# Varying a minibinder around a loop tyrosine in a Rosistilla nickel uptake protein

A tyrosine in one of the target's loops offered a binder two things: an aromatic ring to lean against and a backbone open to hydrogen bonding. The target was the nickel uptake substrate-specific transmembrane region from Rosistilla, possibly just one domain of it, and the binder was a 67-residue miniprotein.

Target sequence: MRNLITTLRLALCSLPLLVGCGQQQFPGEQPVFPIEGVVTVDGKPVENIQIALHPAGDLNAEKPFYPQGFTDAEGNVKVSTYADGDGAPAGDYRVTFVLKEYNLLSRSFTGPNRLSAQYADSAKTPITLSVGPDQSNDLGKLDFESN

Starting binder: SEELLEKSIRRNARSRSSSSPVFFFNFVDDGEVYYIQISQIDEDGYVDVIVYDKDGNILEEFRLKIQ

Predicted structure:
Amino acid sequence: MRNLITTLRLALCSLPLLVGCGQQQFPGEQPVFPIEGVVTVDGKPVENIQIALHPAGDLNAEKPFYPQGFTDAEGNVKVSTYADGDGAPAGDYRVTFVLKEYNLLSRSFTGPNRLSAQYADSAKTPITLSVGPDQSNDLGKLDFESN
Amino acid sequence: SEELLEKSIRRNARSRSSSSPVFFFNFVDDGEVYYIQISQIDEDGYVDVIVYDKDGNILEEFRLKIQ
């Protein structure tokens, strides 16, 4: 037994969902909002800068990682919380940046951080971002000096 | 649940917008937040998975076939 008219209505109502990934949110996920930005080091885009968004009100956190990101080959910021590029929950963040080499033998990021240590420390980083639903959540253009 | 975790991992492993050797994302289950780290999909179609608790302790490490 099938309800052809009901099925057609459901299919038509689902057409916008076919444009996206089609994946439903998991229970307990918070709304997230995309984050933009462009990062350069010594005036050049650098891929795979490690980015983390630390909640500004959490002074006692040796917390696990919150929204995390990387830069692409053009230096564009991509932040993910639950899914690739989905952004971060609304809130105020201190933003850390780390640039380390990836070691294929140890399968880990090793070696010295190529950016100033202040950007790796959530308490000392000068970079902040307020994320919200009805605004552009943009780090802007950030140029770091290596070493 | 393991089913939801694997579904979350497969979704993120297949969304190939980052060239980073590792990719991190959150997974929420029964009100608890877990931190998931996956590798790129290897030649055999697997990713290496690390599951962390909210305090950063490793709970599990395993390989998962994606393709």

All structures and outcomes here are computed predictions, not laboratory measurements.

The tyrosine was target Y82. In the starting design, the binder's first helix reached its backbone through R11 and N12, while F25 and N26 on the first strand lay against it. Binder residues 20 to 24 met a second aromatic patch, made of target F70, Y102 and F109. Each variant was built from the running best and compared with it.

## N12D

N12D ranked far worse than the starting design. Binder N12, on the first helix, had hydrogen-bonded to the backbone of target Y82 and D84, and the variant could not be placed reliably on the target. Aspartate has nearly the shape of asparagine, but it cannot donate a hydrogen bond, and its negative charge was probably unwelcome beside target D84.

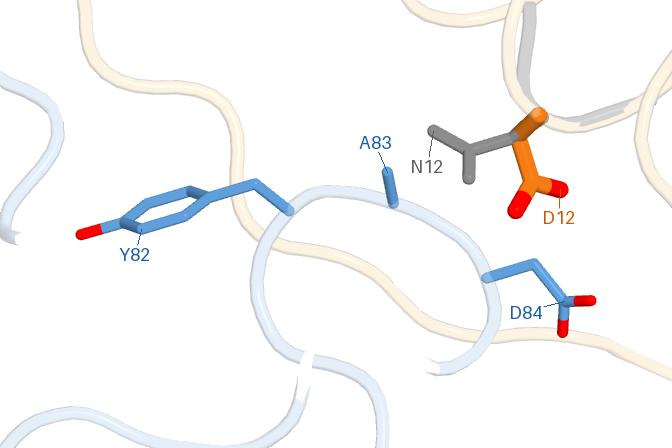
N12D laid onto the earlier pose near target Y82, A83 and D84, with the old side chain gray, the new one orange and target residues blue. Each close-up shows one of several predicted models, with close polar atoms joined by dashes; the discussion ignores those that don't recur across predictions.

## R11W

R11W brought a large predicted loss. The binder's arginine had reached from the same helix to the backbone of target Y82, and with tryptophan no dependable complex emerged. A rigid ring system probably could not reproduce the reach of a long, flexible side chain tipped with hydrogen-bond donors.

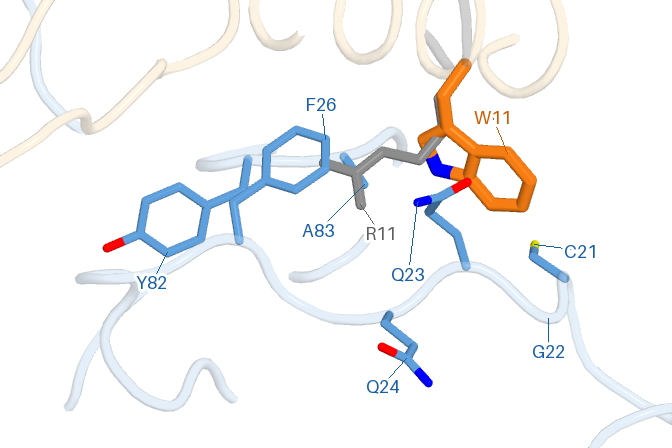
R11W laid onto the earlier pose, with target Q24, F26, Y82 and A83 among the residues drawn.

## F23N

The predicted effect of F23N was strongly negative. Binder F23, on the first strand, had rested against target S80 and D84, whereas the variant's position was uncertain. Although both partners are polar, the broad ring may have supplied a close fit that a small amide could not.

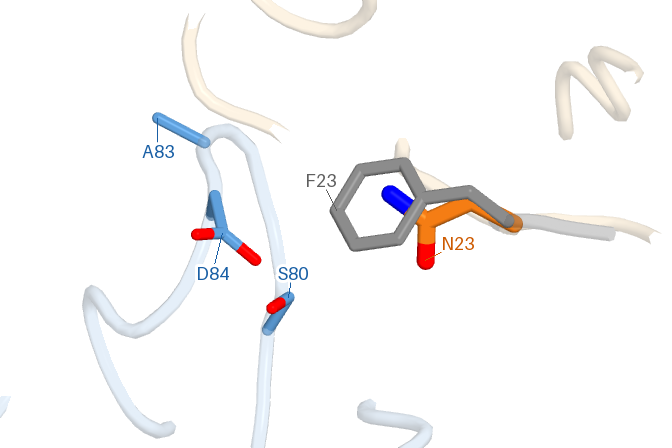
F23N laid onto the earlier pose beside target S80, A83 and D84.

## N12M

N12M was predicted to diminish binding sharply, and it too lacked a reliable pose. Methionine adds no charge, but it cannot donate the hydrogen bonds that binder N12 had made to the target backbone. Taken with N12D, this suggested that the position needed the amide itself.

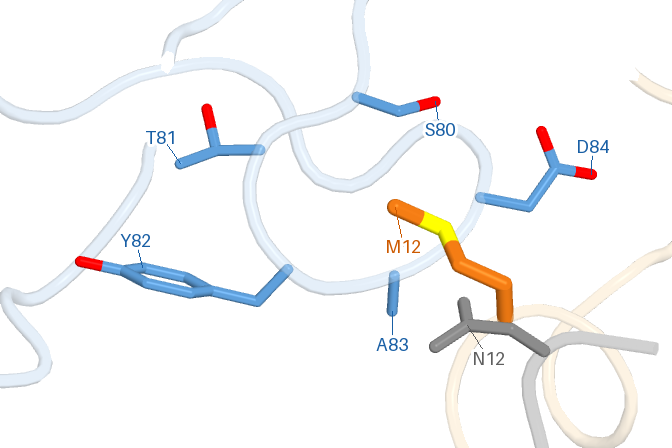
N12M with target residues S80 to D84.

## F27V

F27V ranked better and became the running best. Binder F27, on the first strand, had touched target F26, while valine made no lasting contact with the target. Elsewhere, binder R11 now lay against target F26, and binder N26 gained hydrogen bonds to the backbone of target Y66 and T81. Binder Y35 lost its contact with target F65.

Valine suits a β-strand, and removing the larger ring may have let its neighbours settle closer. A residue can touch the target without being the best choice for its position.

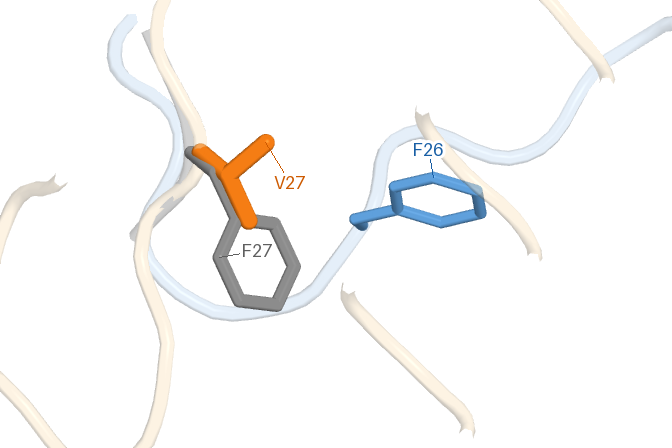
F27V beside target F26.

## R11S/N12Y/F25Y

R11S/N12Y/F25Y ranked far below the running best, with no trustworthy placement. Binder R11 had touched target F26, formed a salt bridge with E29 and bonded to the Y82 backbone, all probably beyond serine's reach. Tyrosine replaced the compact amide at binder position 12, and binder F25, which had leaned on target Y82, gained a hydroxyl. The result agreed with the earlier changes at 11 and 12, but could not be assigned to any one of the three.

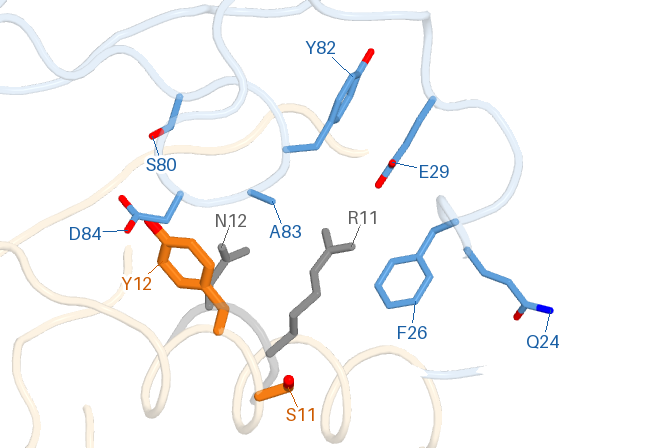
N12Y and R11S laid onto the earlier pose near target F26, E29, Y82 and D84.

## F24Y

F24Y left the ranking essentially unchanged and was not kept. On the binder's first strand, tyrosine met target Q68 and F70 just as phenylalanine had, although binder N26 no longer fitted against target T81. The shared ring seemed to do the work, with the hydroxyl tolerated but unrewarded.

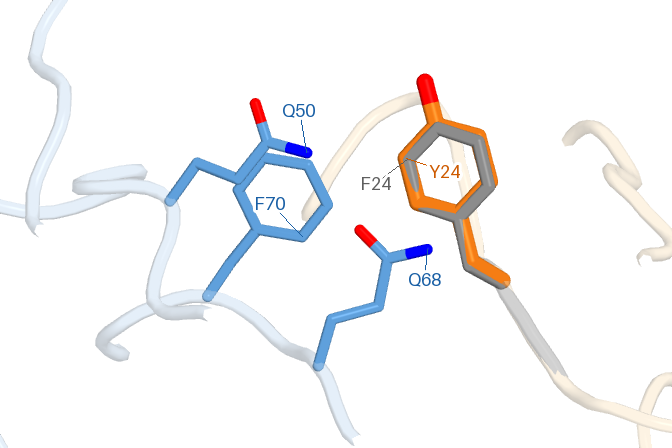
F24Y with target Q50, Q68 and F70.

## S20P

S20P gave a predicted gain and joined F27V in the running best. Both serine and proline touched target F70 from the binder loop leading into the first strand. Binder Y35 regained target F65, while binder N12 lost its bond to the target D84 backbone. Proline presents a nonpolar ring to an aromatic partner, and next to binder P21 it may also have stiffened the loop in a useful shape.

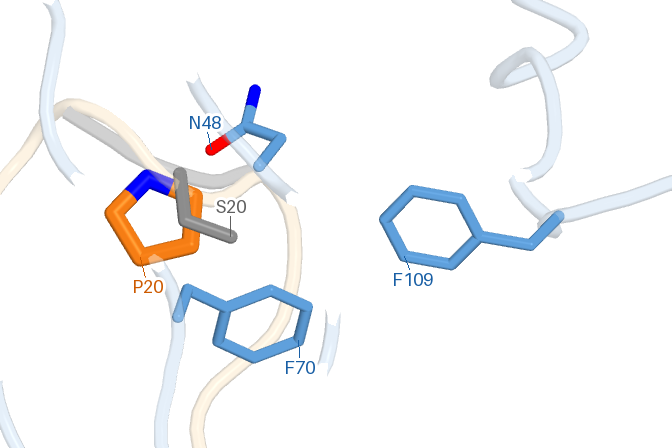
S20P with target N48, F70 and F109.

## V28P

For V28P, the predicted effect was large and negative. Binder V28 had sat against target G28, and the proline variant found no convincing pose. Proline restricts the backbone and lacks an amide hydrogen, so the residue that suited a loop at position 20 plausibly distorted the strand here.

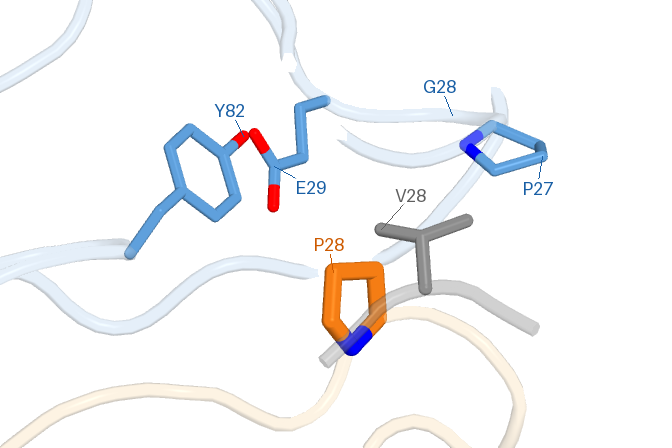
V28P with target P27, G28, E29 and Y82.

## S17V/V22L/N26H

S17V/V22L/N26H produced a steep predicted loss and no dependable complex. In the binder's loop, S17 had hydrogen-bonded to target K78 and D84, using a hydroxyl that valine lacks. Binder V22 had touched target F109. Binder N26 had nestled among target F65, Y66, T81 and Y82, bonding to the backbone of Y66 and T81. Histidine may have been too bulky for that space, though this variant could not separate the three changes.

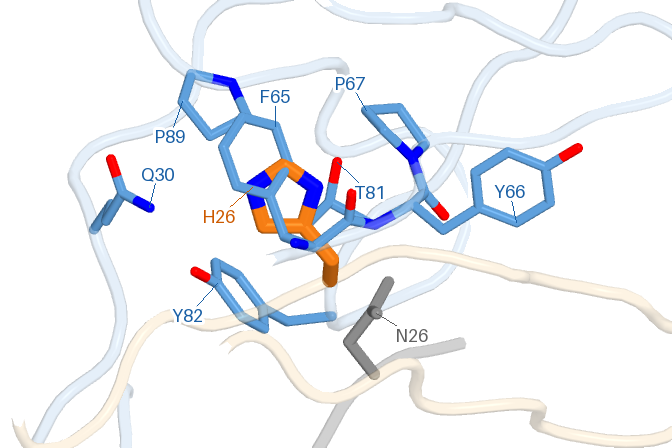
N26H laid onto the earlier pose among target F65, Y66, T81 and Y82.

## V22L/Y52R/K54Q

V22L/Y52R/K54Q was predicted to boost binding, and all three changes were carried forward. On the binder's first strand, L22 reached target Y102 as well as F109. Position 52, on the third strand, had no persistent target contact before or after, and Q54 in the following loop touched target P64 as lysine had. Binder R16 gained a contact with target D84, while binder S17 lost its side-chain bonds to target K78 and D84, and binder Y35 left target F65.

Fuller coverage of the aromatic patch by leucine was a plausible explanation, but V22L was never tested alone. Its presence here did suggest that the previous variant's loss owed more to S17V or N26H.

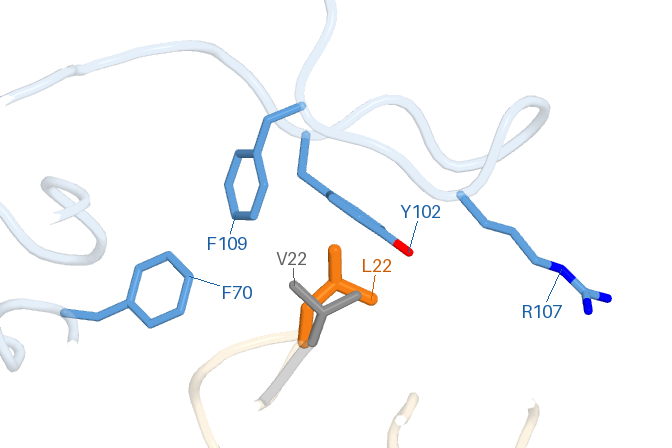
V22L with target F70, Y102, R107 and F109.

## L4W/K7E/P21G

L4W/K7E/P21G ranked much worse, and its placement was unresolved. Binder L4 and K7 had both met target F26 from the first helix, while P21 had lain against target Y102 and F109. Tryptophan might have crowded the helix contact, glutamate reversed a charge, and glycine removed a ring while loosening the loop. This variant alone could not show which mattered.

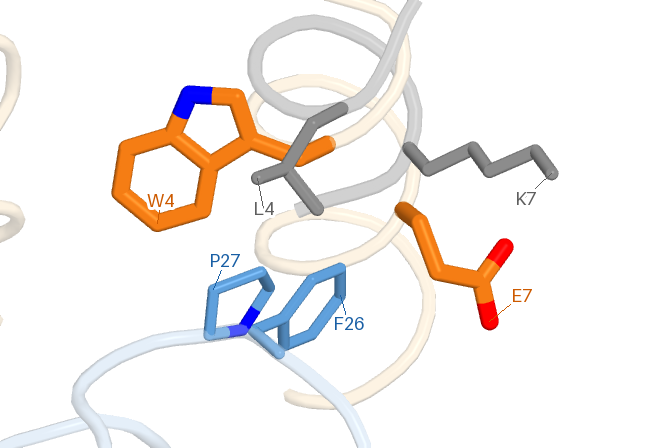
L4W and K7E beside target F26 and P27.

## K7M

K7M led to a large predicted loss, with no reliable pose. Binder K7 had touched target F26, and methionine would ordinarily be a reasonable partner for a phenyl ring. The contacts did not explain the result.

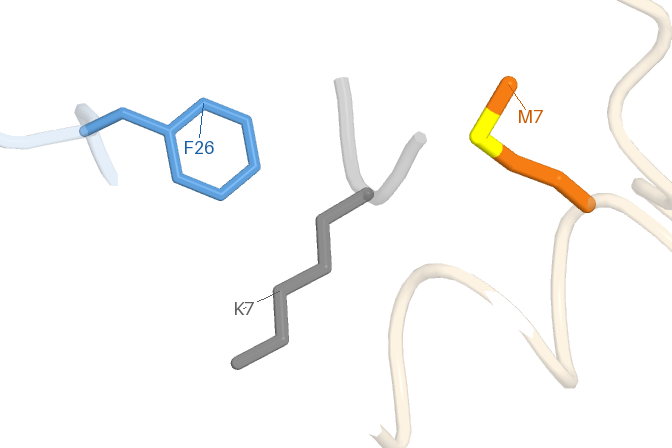
K7M laid onto the earlier pose beside target F26.

## F23K/F25L/V28W

The predicted effect of F23K/F25L/V28W was heavily negative, and the binder's position became uncertain. All three changes fell on the first strand. They removed the ring lying on target S80 and D84, replaced the ring against target Y82 with leucine, and put a very large side chain opposite target G28. The loss was consistent with F23N, but any of the three could have contributed.

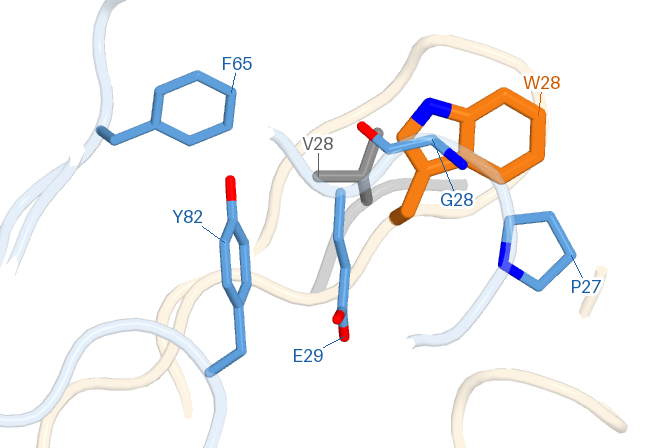
V28W laid onto the earlier pose near target P27, G28, E29, F65 and Y82.

## K7L/R11Q/S19Y

K7L/R11Q/S19Y was predicted to diminish binding greatly and yielded no credible complex. Binder K7 and R11 had both touched target F26, with R11 also bonding to the Y82 backbone, while S19 in the loop had only grazed target E47 and N48. Glutamine can donate hydrogen bonds but is shorter than arginine and uncharged, and leucine, like methionine, made position 7 nonpolar. Either could have mattered, as could the added bulk at 19.

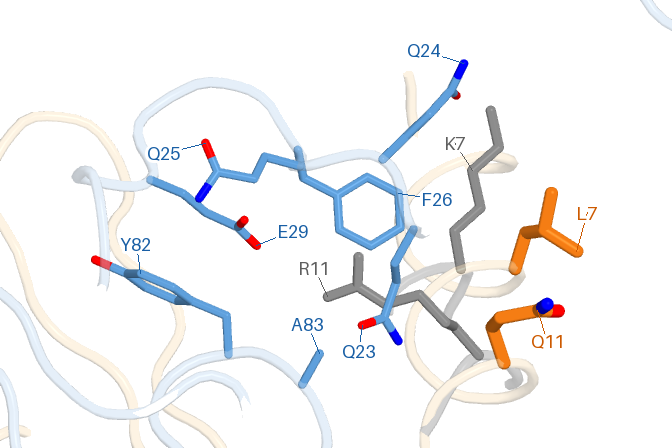
R11Q and K7L laid onto the earlier pose near target F26, E29 and Y82.

## K7E

K7E ranked about level with the running best and was not adopted. Glutamate kept the contact with target F26, so binder position 7 did not require a positive charge. This pointed toward L4W, P21G or the combination as the source of the loss in L4W/K7E/P21G. Since lysine and glutamate fared alike, while both variants with a nonpolar residue ranked far worse, the position may prefer a charged side chain of either sign.

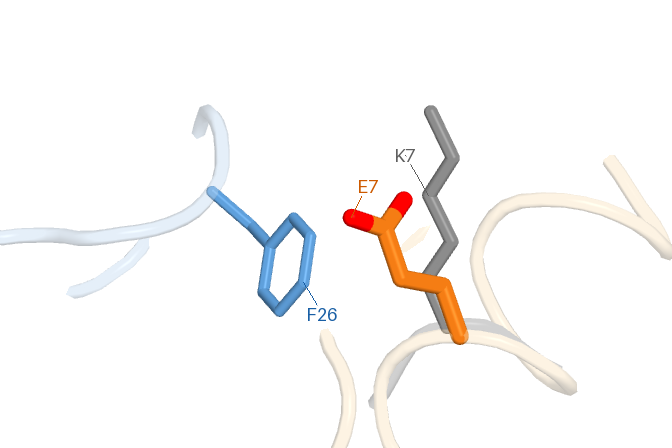
K7E beside target F26.

## The final design

The best design overall carried S20P/V22L/F27V/Y52R/K54Q. It ranked far better than the start, and its interface was predicted with confidence.

Final binder: SEELLEKSIRRNARSRSSSPPLFFFNVVDDGEVYYIQISQIDEDGYVDVIVRDQDGNILEEFRLKIQ

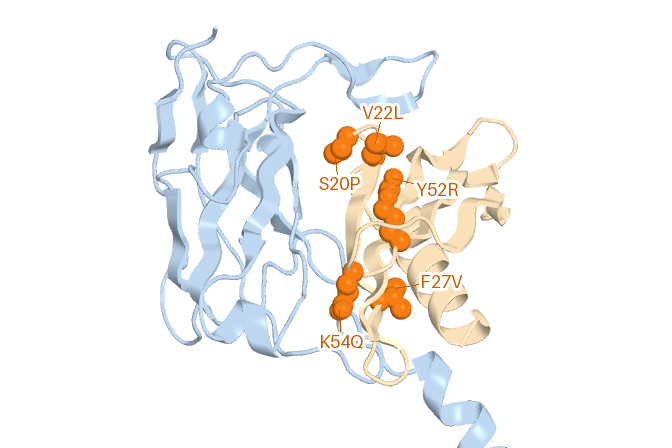
The whole final complex, with the target pale blue, the binder pale orange and the side chains that differ from the start shown as orange spheres.

## What this target wants from a binder

The predictions favored hydrogen bonds to the backbone of the target loop around Y82, supplied by a long arginine at binder position 11 and a compact asparagine at 12. Binder N26 added bonds to target Y66 and T81, and F25 lay against Y82, although neither binder residue was changed alone.

Across target F70, Y102 and F109, the favored design placed nonpolar side chains: P20, P21 and L22, with the clearest evidence for P20. The predictions also favored phenylalanine at binder position 23 and accepted either phenylalanine or tyrosine at 24. Around target F26, they preferred valine to phenylalanine at binder position 27 and tolerated either charge at 7.

The changes to avoid, on these predictions, were replacing binder R11 or N12, trading the ring at 23 for a polar side chain, putting proline into the strand at 28, and making position 7 nonpolar.